The binder, an antibody Fv, covered a surface of strands and adjoining loops on a bacterial type II toxin-antitoxin system toxin of the RelE/ParE family, including both ends of its chain. Every structure and binding outcome described here was computed, and nothing was measured.

Target sequence: MNFGVRTTPEADAQVRAIDGWWRQHRTAAPALFFDELEAAFSLISHAPDLGHSYRRSPIAGTRRVLLPRTRYHVYYVPLDGVVVVLAVWYAKRGNGPPLRLL

Starting design: VH: QVQLVQSGAEVKKPGSSVKVSCKASGGSLLFSVVHWVRQAPGQGLEWIGRIEIIFDETNYNQKFKGRATITADKSTSTAYMELSSLRSEDTAVYYCARPRRGGKLYFAYWGQGTLVTVSS VL: QIQLTQSPSSLSASVGDRVTITCSASSSVSYIYWYQQKPGKAPKAWIYYTSNLVSGVPSRFSGSGSGTDYTLTISSLQPEDFATYYCQQRRGYLITFGGGTKVEIK

The two are predicted to dock like this:
Amino acid sequence: MNFGVRTTPEADAQVRAIDGWWRQHRTAAPALFFDELEAAFSLISHAPDLGHSYRRSPIAGTRRVLLPRTRYHVYYVPLDGVVVVLAVWYAKRGNGPPLRLL
Amino acid sequence: QVQLVQSGAEVKKPGSSVKVSCKASGGSLLFSVVHWVRQAPGQGLEWIGRIEIIFDETNYNQKFKGRATITADKSTSTAYMELSSLRSEDTAVYYCARPRRGGKLYFAYWGQGTLVTVSS
Amino acid sequence: QIQLTQSPSSLSASVGDRVTITCSASSSVSYIYWYQQKPGKAPKAWIYYTSNLVSGVPSRFSGSGSGTDYTLTISSLQPEDFATYYCQQRRGYLITFGGGTKVEIK
């Protein structure tokens, strides 16, 4: 089953900022982040339960997947046939992303 | 342990409306979907519609489009289903149901049901 | 809109019997869900994605099928299995239930 993929405004802003930074500072592979992000969106669309549970989230059912080369996590929650992307966050940051109840 | 608690039984006259509530105790409806399903006495299950609360989207069984209105109040963690122009064949137990979180999509959580009796 | 037709509408069986319930869709679907309901109670999810048992469902239950034709099978009926069973499909967010199959004690 293919879940639709939708991003929160916060996740959208993070994606744009990271992609812009990557293209400017990683000129040998400027599209790598966006290409990995697209692959991850396709993966969680087809297999929404594949990501690891992220229990620190105040949003129950939050999962994350790792972008293997760029090392960002995509944080998401599957919701009745749609995957809602909550954040895209560098895996080596101390605390996780600022996930909030809306 | 999330529980869905529904409003009490109602007796209504034909032509009137009913509004059934469904409150999530011990949790929030925010990042959730609430479905409504009814069952007439001795009959099968019939899906009415759903509300998805993050993007404020509703979808209805075409049979009920125009008569059913599904809403939610985020501040009270309560979903509502209103059915207008009631007829005797609308007599049923009305359930709210919530999908299991994740990709499995089955209805894991059900309210206790609300009997709505439509009689003159 | 997809219609689900369950067969039989009711059946009588003895403890220990093998029971098979069918669910036929008016057009091809990807998966079927099954629910068990006892009188006076809300339905309980039983089988998801055609063949996967919900946690706590006894292994004597199985589901199979593809396309338009699906089955729920109880290999050896137990006293607690006397209930009504509903199939359910979803296409996107739109949901249809079958008419139900009542399993009664013989």
């Amino acid at each position: 089953m293919n879940f639709g993929v939708r991003t929160t405004p916060e996740a959208d802003a993070q994606v744009r900022a990271i992609d812009g930074w990557w293209r400017q500072h990683r000129t040998a592979a400027p599209a790598l982040f966006f290409d990995e992000l697209e692959a991850a969106f396709s993966l969680i669309s087809h297999a929404p339960d594949l990501g690891h549970s992220y229990r620190r989230s105040p949003i129950a059912g939050t999962r994350r997947v790792l972008l293997p080369r760029t090392r960002y996590h995509v944080y998401y929650v599957p919701l009745d046939g749609v995957v809602v992307v909550l954040a895209v966050w560098y895996a080596k940051r101390g605390n996780g992303p600022p996930l909030r109840l809306l | 342990q999330v529980q869905l608690v529904q409003s009490g039984a109602e007796v209504k006259k034909p032509g009137s409306s009913v509004k059934v509530s469904c409150k999530a105790s011990g949790g929030s409806l925010l990042f959730s979907v609430v479905h409504w399903v009814r069952q007439a006495p001795g009959q099968g299950l019939e899906w009415i519609g759903r509300i998805e609360i993050i993007f404020d989207e509703t979808n209805y069984n075409q049979k009920f489009k125009g008569r059913a209105t599904i809403t939610a109040d985020k501040s009270t963690s309560t979903a509502y289903m209103e059915l207008s122009s009631l007829r005797s064949e609308d007599t049923a137990v009305y359930y709210c149901a919530r999908p299991r979180r994740g990709g499995k999509l089955y209805f894991a959580y059900w309210g206790q049901g609300t009997l709505v009796t439509v009689s003159s | 809109q997809i219609q689900l037709t369950q067969s039989p509408s009711s059946l009588s069986a003895s403890v220990g019997d093998r029971v098979t319930i069918t669910c036929s869709a008016s057009s091809s679907v990807s998966y079927i869900y099954w629910y068990q309901q006892k009188p006076g109670k809300a339905p309980k999810a039983w089988i998801y994605y055609t063949s996967n048992l919900v946690s706590g469902v006894p292994s004597r239950f199985s589901g199979s099928g593809s396309g338009t034709d699906y089955t729920l099978t109880i290999s050896s009926l137990q006293p607690e299995d006397f209930a009504t069973y509903y199939c359910q499909q979803r296409r996107g967010y739109l949901i249809t239930f079958g008419g139900g199959t009542k399993v009664e004690i013989k």

Numbering is sequential along each chain. Binder residues are marked VH or VL, and unmarked residues belong to the target. Each variant was compared with its parent, the best design so far.

Initially, Asp80 was surrounded by VH Val33, His35, Arg50, Pro99 and Leu105 and by VL Arg90. VH Phe31 lay against Ile59, Leu86 and Leu102, while CDR-H2 covered Arg6 and Val84.

## Variant 1: VH V33K/G103N

VH Val33 had rested against Asp80, and the backbone of VH Gly103 had hydrogen-bonded to Asp49. Predicted binding was essentially unchanged, and the parent was kept. Neither new residue held a steady contact, but the binder adopted a different pose, which obscured the value of the lost interactions.

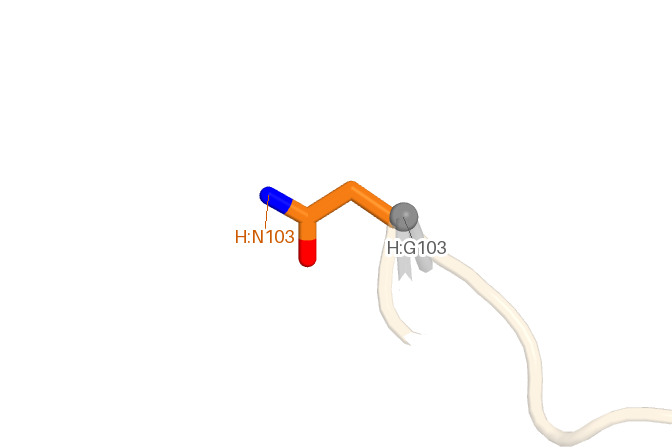
VH G103N, with the old binder overlaid on the new pose, the old side chain gray and the new orange; target residues, blue in close-ups, are too distant to appear. The close-ups each come from a single predicted structure, whose polar contacts are dashed; the text counts only contacts that most of the models share.

## Variant 2: VH E52I/G103S

VH Glu52 had only grazed Leu79, while VH Gly103 offered its backbone to Asp49. The modelled interface improved, and this variant became the parent. VH Ser103 kept the backbone bond, added another hydrogen bond to Asp49 and packed against Phe3 and Pro48. VH Ile52 brushed Val82. Either the added hydroxyl or the removal of a charge beside hydrophobic residues could have helped.

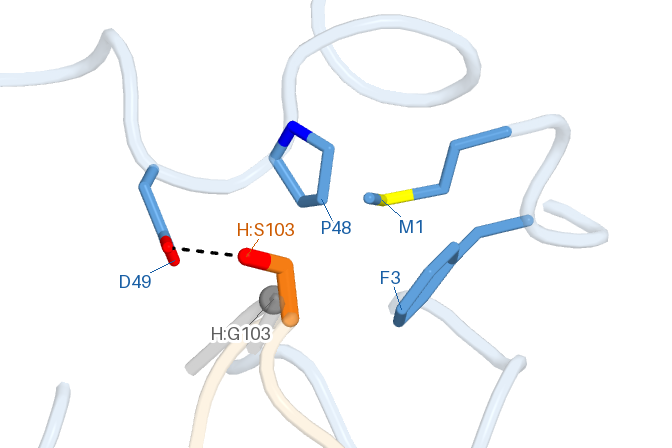
VH G103S beside Met1, Phe3, Pro48 and Asp49.

## Variant 3: VH F31L/S103K/L105G and VL R91K

VH Phe31 had contacted Ile59 and Leu86, VH Ser103 had bonded to Asp49, and VH Leu105 had touched Phe3 and Asp80. VL Arg91 had no steady partner. The variant was expected to be a weaker binder. VH Leu31 reached Ile59, Val84 and Leu102, and the VH Gly105 backbone bonded to Asp80. However, the Asp49 bonds and the packing against Phe3 disappeared, plausibly outweighing those gains.

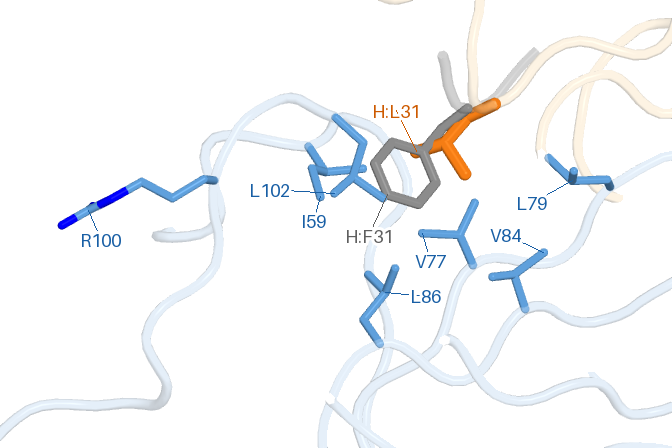
VH F31L among Ile59, Val84, Leu86 and Leu102.

## Variant 4: VH V34I/I52L/P99V/S103P

VH Val34 had no steady contact, VH Ile52 skimmed Val82, VH Pro99 met Asp80, and VH Ser103 bonded to Asp49. The mutations left predicted binding about the same and were not retained. VH Leu52, Val99 and Pro103 packed against target Val82, Asp80 and Asp49, respectively. Closer contact with Val82 may have offset the lost hydrogen bonds.

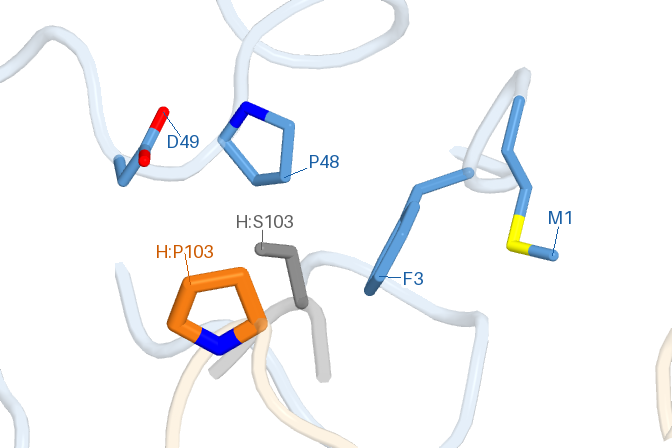
VH S103P near Phe3, Pro48 and Asp49.

## Variant 5: VH S103R and VL Y93N

In the parent, VH Ser103 bonded to Asp49, whereas VL Tyr93 had no lasting contact. Predicted binding was reduced. VH Arg103 lay against Phe3, Pro48 and Asp49 but formed neither hydrogen bonds nor a salt bridge, and VL Asn93 found no partner. The long arginine may have been unable to position its charge usefully, despite the neighbouring acid.

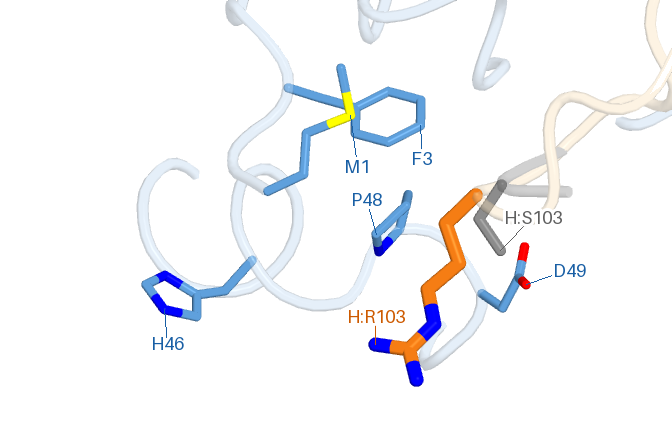
VH S103R with Phe3, His46, Pro48 and Asp49.

## Variant 6: VH P99V/S103P and VL Y93N/L94D

VH Pro99 had adjoined Asp80 and VH Ser103 had bonded to Asp49, while neither VL residue engaged the target. Expected affinity hardly moved, so the parent stood. VH Val99 still met Asp80, and VH Pro103 touched Asp49 without bonding. Those hydrogen bonds thus appeared dispensable here, and the tolerance of VL Y93N pointed towards arginine as the liability in variant 5.

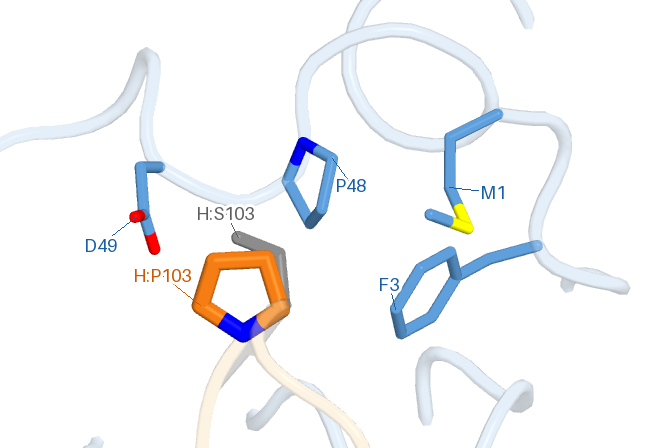
VH S103P alongside Met1, Phe3, Pro48 and Asp49.

## Variant 7: VH I54Q/L105Y

VH Ile54 had lightly touched Thr8 and Val84, and VH Leu105 had lain against Phe3 and Asp80. The modelled interface deteriorated sharply. VH Gln54 made no steady contact, while VH Tyr105 additionally reached Leu79. VH Arg101 lost its bond to Ala60, and VH His35 its packing against Asp80. The larger ring may have displaced its neighbours, although the polar glutamine could also have contributed.

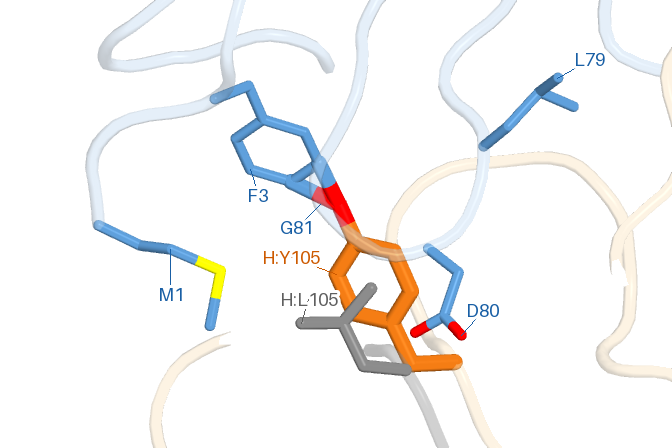
VH L105Y beside Phe3, Leu79 and Asp80.

## Variant 8: VH L30Y/R101H/G102N/L105Y

VH Leu30 had covered target Leu101 and Leu102, and VH Arg101 had engaged Ala60, Val77 and Leu79. VH Gly102 skirted Phe3, Asp49 and Pro78, while VH Leu105 met Phe3 and Asp80. Together, the mutations were expected to reduce affinity. VH His101 preserved the arginine's contacts, but VH Tyr30 and VH Asn102 barely reached the target. Although VH Tyr105 bonded to the Leu79 backbone, VH His35 again lost packing against Asp80. Crowding there, or looser contact with the target's C-terminus, may have been responsible.

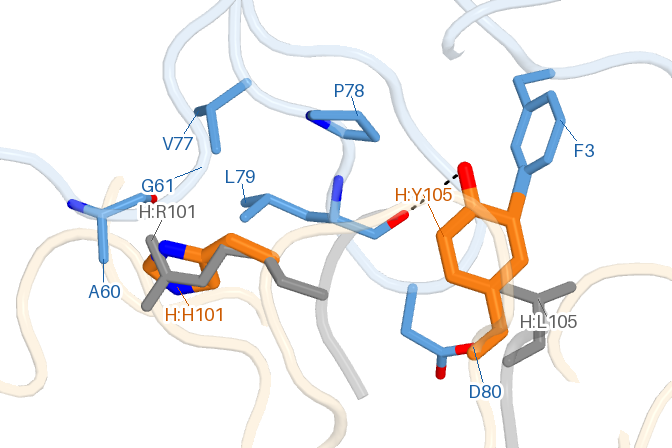
VH R101H/L105Y with Phe3, Ala60, Val77, Leu79 and Asp80.

## Variant 9: VH E57W and VL Y49T

VH Glu57 had formed a salt bridge with Arg6, and VL Tyr49 had leaned on Met1. A weaker binder was predicted. VH Trp57 packed against Arg6 and Val84, while VL Thr49 lost Met1. Aromatic packing was probably a poor substitute for the charge pair, although the mutations were not separated.

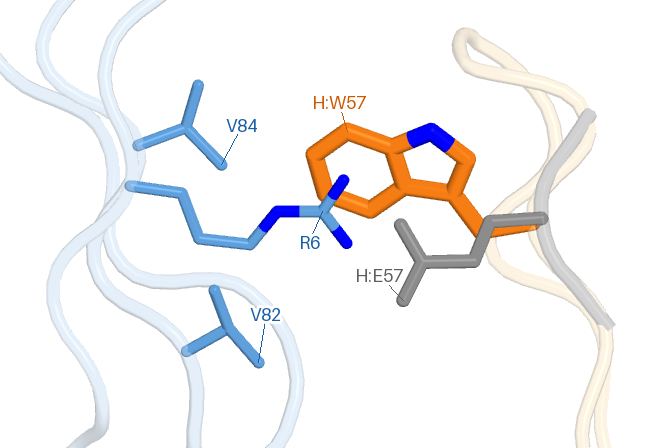
VH E57W near Arg6, Val82 and Val84, with the old binder overlaid on the new pose.

## Variant 10: VH V34I and VL Y31S

Neither VH Val34 nor VL Tyr31 steadily touched the target in the parent. Predicted binding was improved, and both mutations were carried forward. The new residues also lacked steady contacts, and Met1 exchanged VL Tyr49 for VH Leu105 as a packing partner. The contacts did not explain the gain.

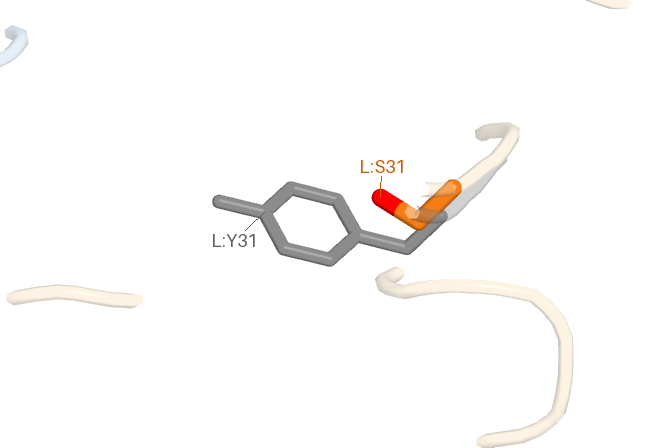
VL Y31S, with no target residue near enough to be drawn.

## Variant 11: VH E57D/P99A and VL V29I/R91E

VH Glu57 had paired with Arg6 and VH Pro99 had abutted Asp80, while neither VL residue had a steady partner. This combination was expected to enhance affinity and became the parent. The smaller VH Asp57 and VH Ala99 preserved both interactions. New packing joined VH Val33 to Leu79, VH Phe55 to Thr7 and VL Tyr93 to Met1, although VH Arg50 lost its bonds to Asp80. Shorter side chains may have allowed closer seating, but no single mutation could be credited.

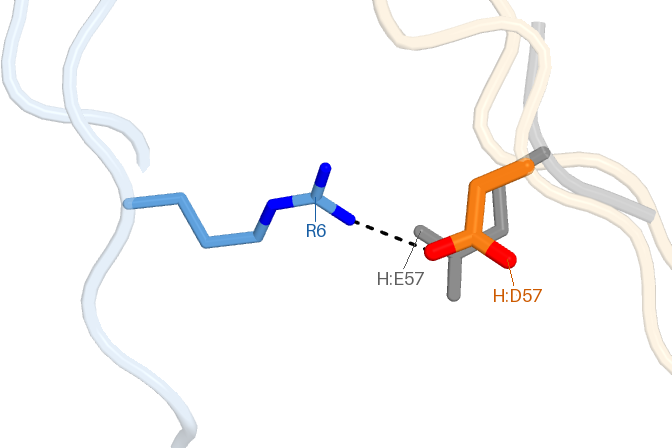
VH E57D beside Arg6.

## Variant 12: VH S28E/I52V/I54F/A99N

VH Ser28 and VH Ile54 had grazed Leu101 and Thr8, respectively, while VH Ile52 rested on Val82 and VH Ala99 on Asp80. The modelled interface was comparable, and the parent remained. VH Glu28 packed against Leu101, VH Phe54 against Thr8 and Pro9, and VH Asn99 against Asp80. Peripheral gains were perhaps cancelled as VH Val52 drew back from Val82 and VH Ser103 from Phe3.

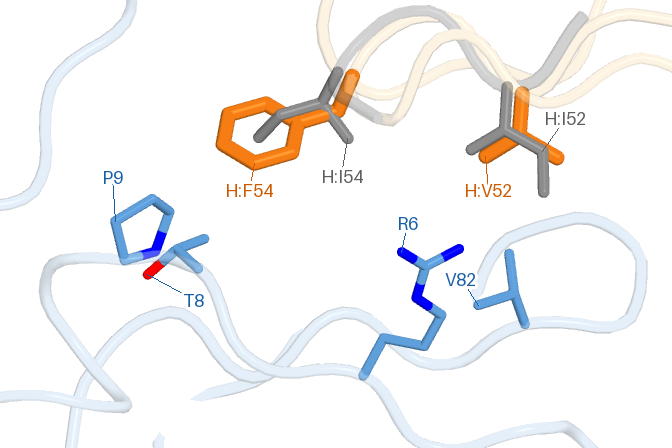
VH I52V/I54F with Arg6, Thr8, Pro9 and Val82.

## Variant 13: VH F55L/D57Q

VH Phe55 had spanned Arg6, Thr7 and Val84, next to the salt bridge between VH Asp57 and Arg6. Predicted binding was greatly reduced. VH Leu55 retained only Arg6, which the neutral VH Gln57 scarcely touched. Losing aromatic coverage and charge pairing together probably loosened the hold on these strands.

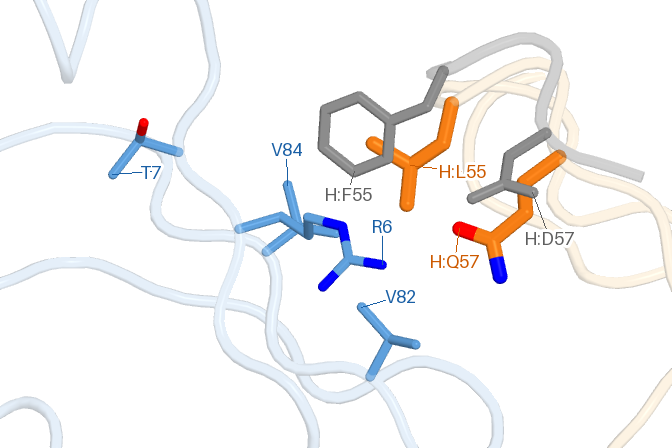
VH F55L/D57Q near Arg6, Thr7, Val82 and Val84.

## Variant 14: VH A99Y/S103K

VH Ala99 had sat against Asp80, and VH Ser103 had touched Phe3 and bonded to Asp49. The result was expected to be a much weaker binder. VH Tyr99 still met Asp80, but VH Lys103 made only glancing contacts, and VL Tyr93 lost its packing against Met1 and Gly81. A long cation again seemed ill-suited to VH position 103, and the tyrosine may have crowded the Asp80 site.

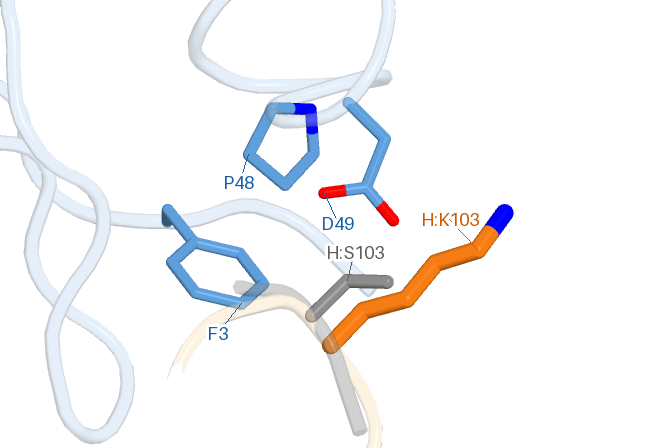
VH S103K beside Phe3, Pro48 and Asp49.

## Variant 15: VH S103Y/L105N

VH Ser103 had engaged Phe3 and Asp49, and VH Leu105 had touched Met1, Phe3 and Asp80. With predicted binding about unchanged, neither mutation was adopted. VH Tyr103 packed against Pro48 and Asp49 and kept the backbone bond, while VH Asn105 hydrogen-bonded to Asp80, perhaps compensating for lost hydrophobic contact. Size alone therefore seemed unlikely to explain the results with lysine and arginine at VH position 103.

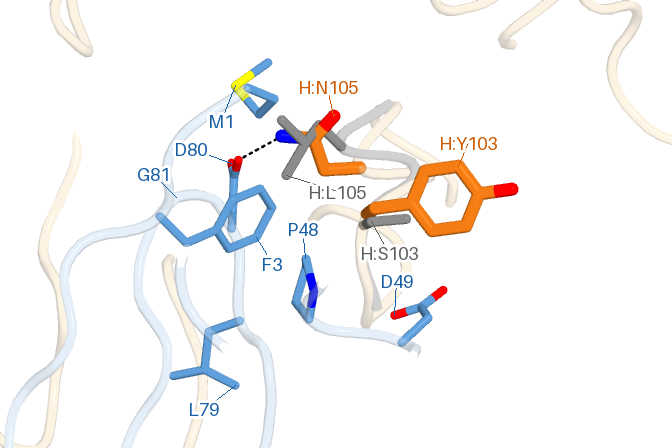
VH S103Y/L105N with Phe3, Pro48, Asp49 and Asp80.

## Variant 16: VH V33P/R101G

VH Val33 had contacted Leu79 and Asp80, while VH Arg101 lay along Leu79 and bonded to the Ala60 backbone. The modelled interface deteriorated severely. No reliable binding pose emerged, so new contacts could not be assigned. Proline may have distorted CDR-H1, and glycine may have left CDR-H3 too flexible and poorly anchored.

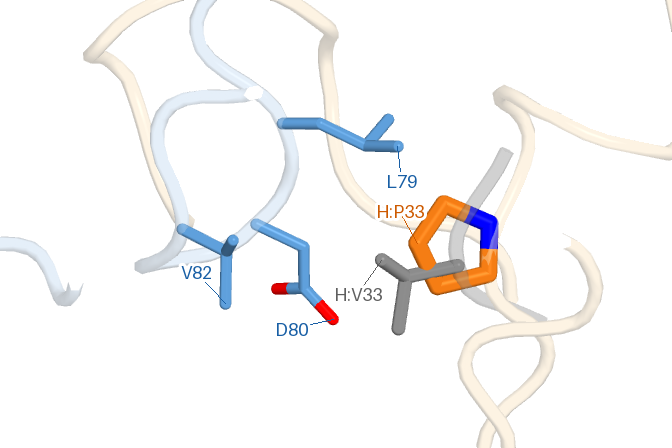
VH V33P with Leu79, Asp80 and Val82.

## Variant 17: VH V33S/F55Y

VH Val33 had adjoined Leu79 and Asp80, and VH Phe55 had covered Arg6, Thr7 and Val84. The pair of mutations was expected to reduce affinity. VH Ser33 hydrogen-bonded to Asp80 and VH Tyr55 to the Thr7 backbone, but Leu79 lost packing from VH positions 33 and 101. The new bonds may not have repaid that loss and the cost of desolvating the hydroxyls.

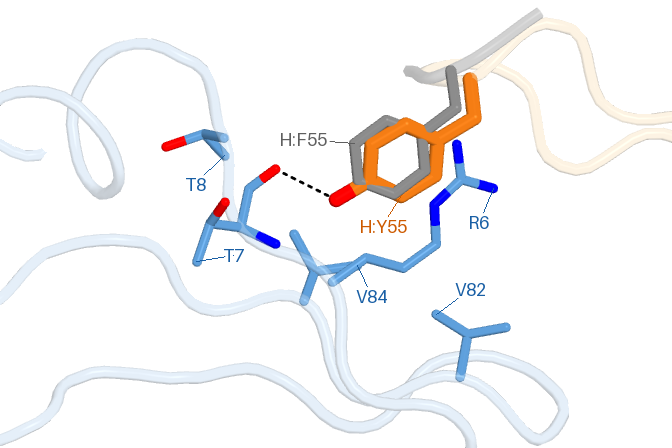
VH F55Y beside Arg6, Thr7 and Val84.

## The resulting design and the target's preferences

Variant 11 was the best overall and was expected to be a far stronger binder than the starting design. It carried VH V34I/E52I/E57D/P99A/G103S and VL V29I/Y31S/R91E.

Final design: VH: QVQLVQSGAEVKKPGSSVKVSCKASGGSLLFSVIHWVRQAPGQGLEWIGRIIIIFDDTNYNQKFKGRATITADKSTSTAYMELSSLRSEDTAVYYCARARRGSKLYFAYWGQGTLVTVSS VL: QIQLTQSPSSLSASVGDRVTITCSASSSISSIYWYQQKPGKAPKAWIYYTSNLVSGVPSRFSGSGSGTDYTLTISSLQPEDFATYYCQQREGYLITFGGGTKVEIK

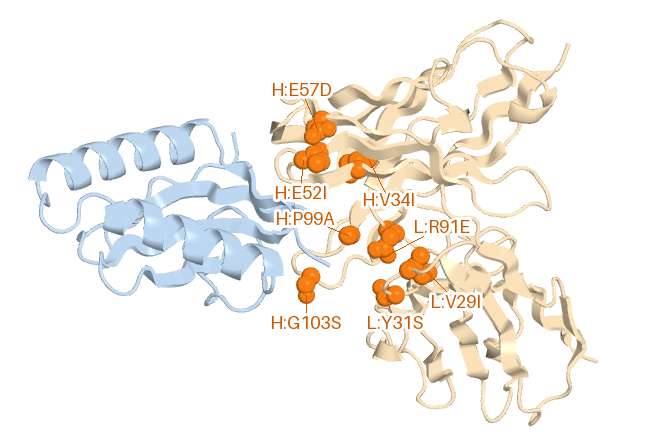
The final complex, with the target pale blue, the binder pale orange and side chains that differ from the start as orange spheres.

Because mutations were always combined, preferences at single positions remain inferences. The predictions favoured enclosing Asp80 with a hydrogen bond from VH His35, a salt bridge from VL Arg90 and a compact residue at VH position 99, whereas the VH Arg50 salt bridge appeared dispensable. Around this centre they favoured hydrophobic packing: VH Val33 on Leu79, VH Ile52 on Val82, VH Phe31 on Ile59 and Leu86, and VH Leu105 and VL Tyr93 on the target's N-terminus. Arg6 was best matched by VH Phe55 and an acid at VH position 57. CDR-H3 was secured by VH Arg101 at the Ala60 backbone and VH Ser103 at Asp49, with proline or tyrosine tolerated in place of the serine.

The predictions disfavoured variants with lysine or arginine at VH position 103, tyrosine at VH position 99 or 105, or the VH V33P/R101G pair. They also argued against giving up the Arg6 salt bridge or trading packing around Leu79 for additional hydrogen bonds.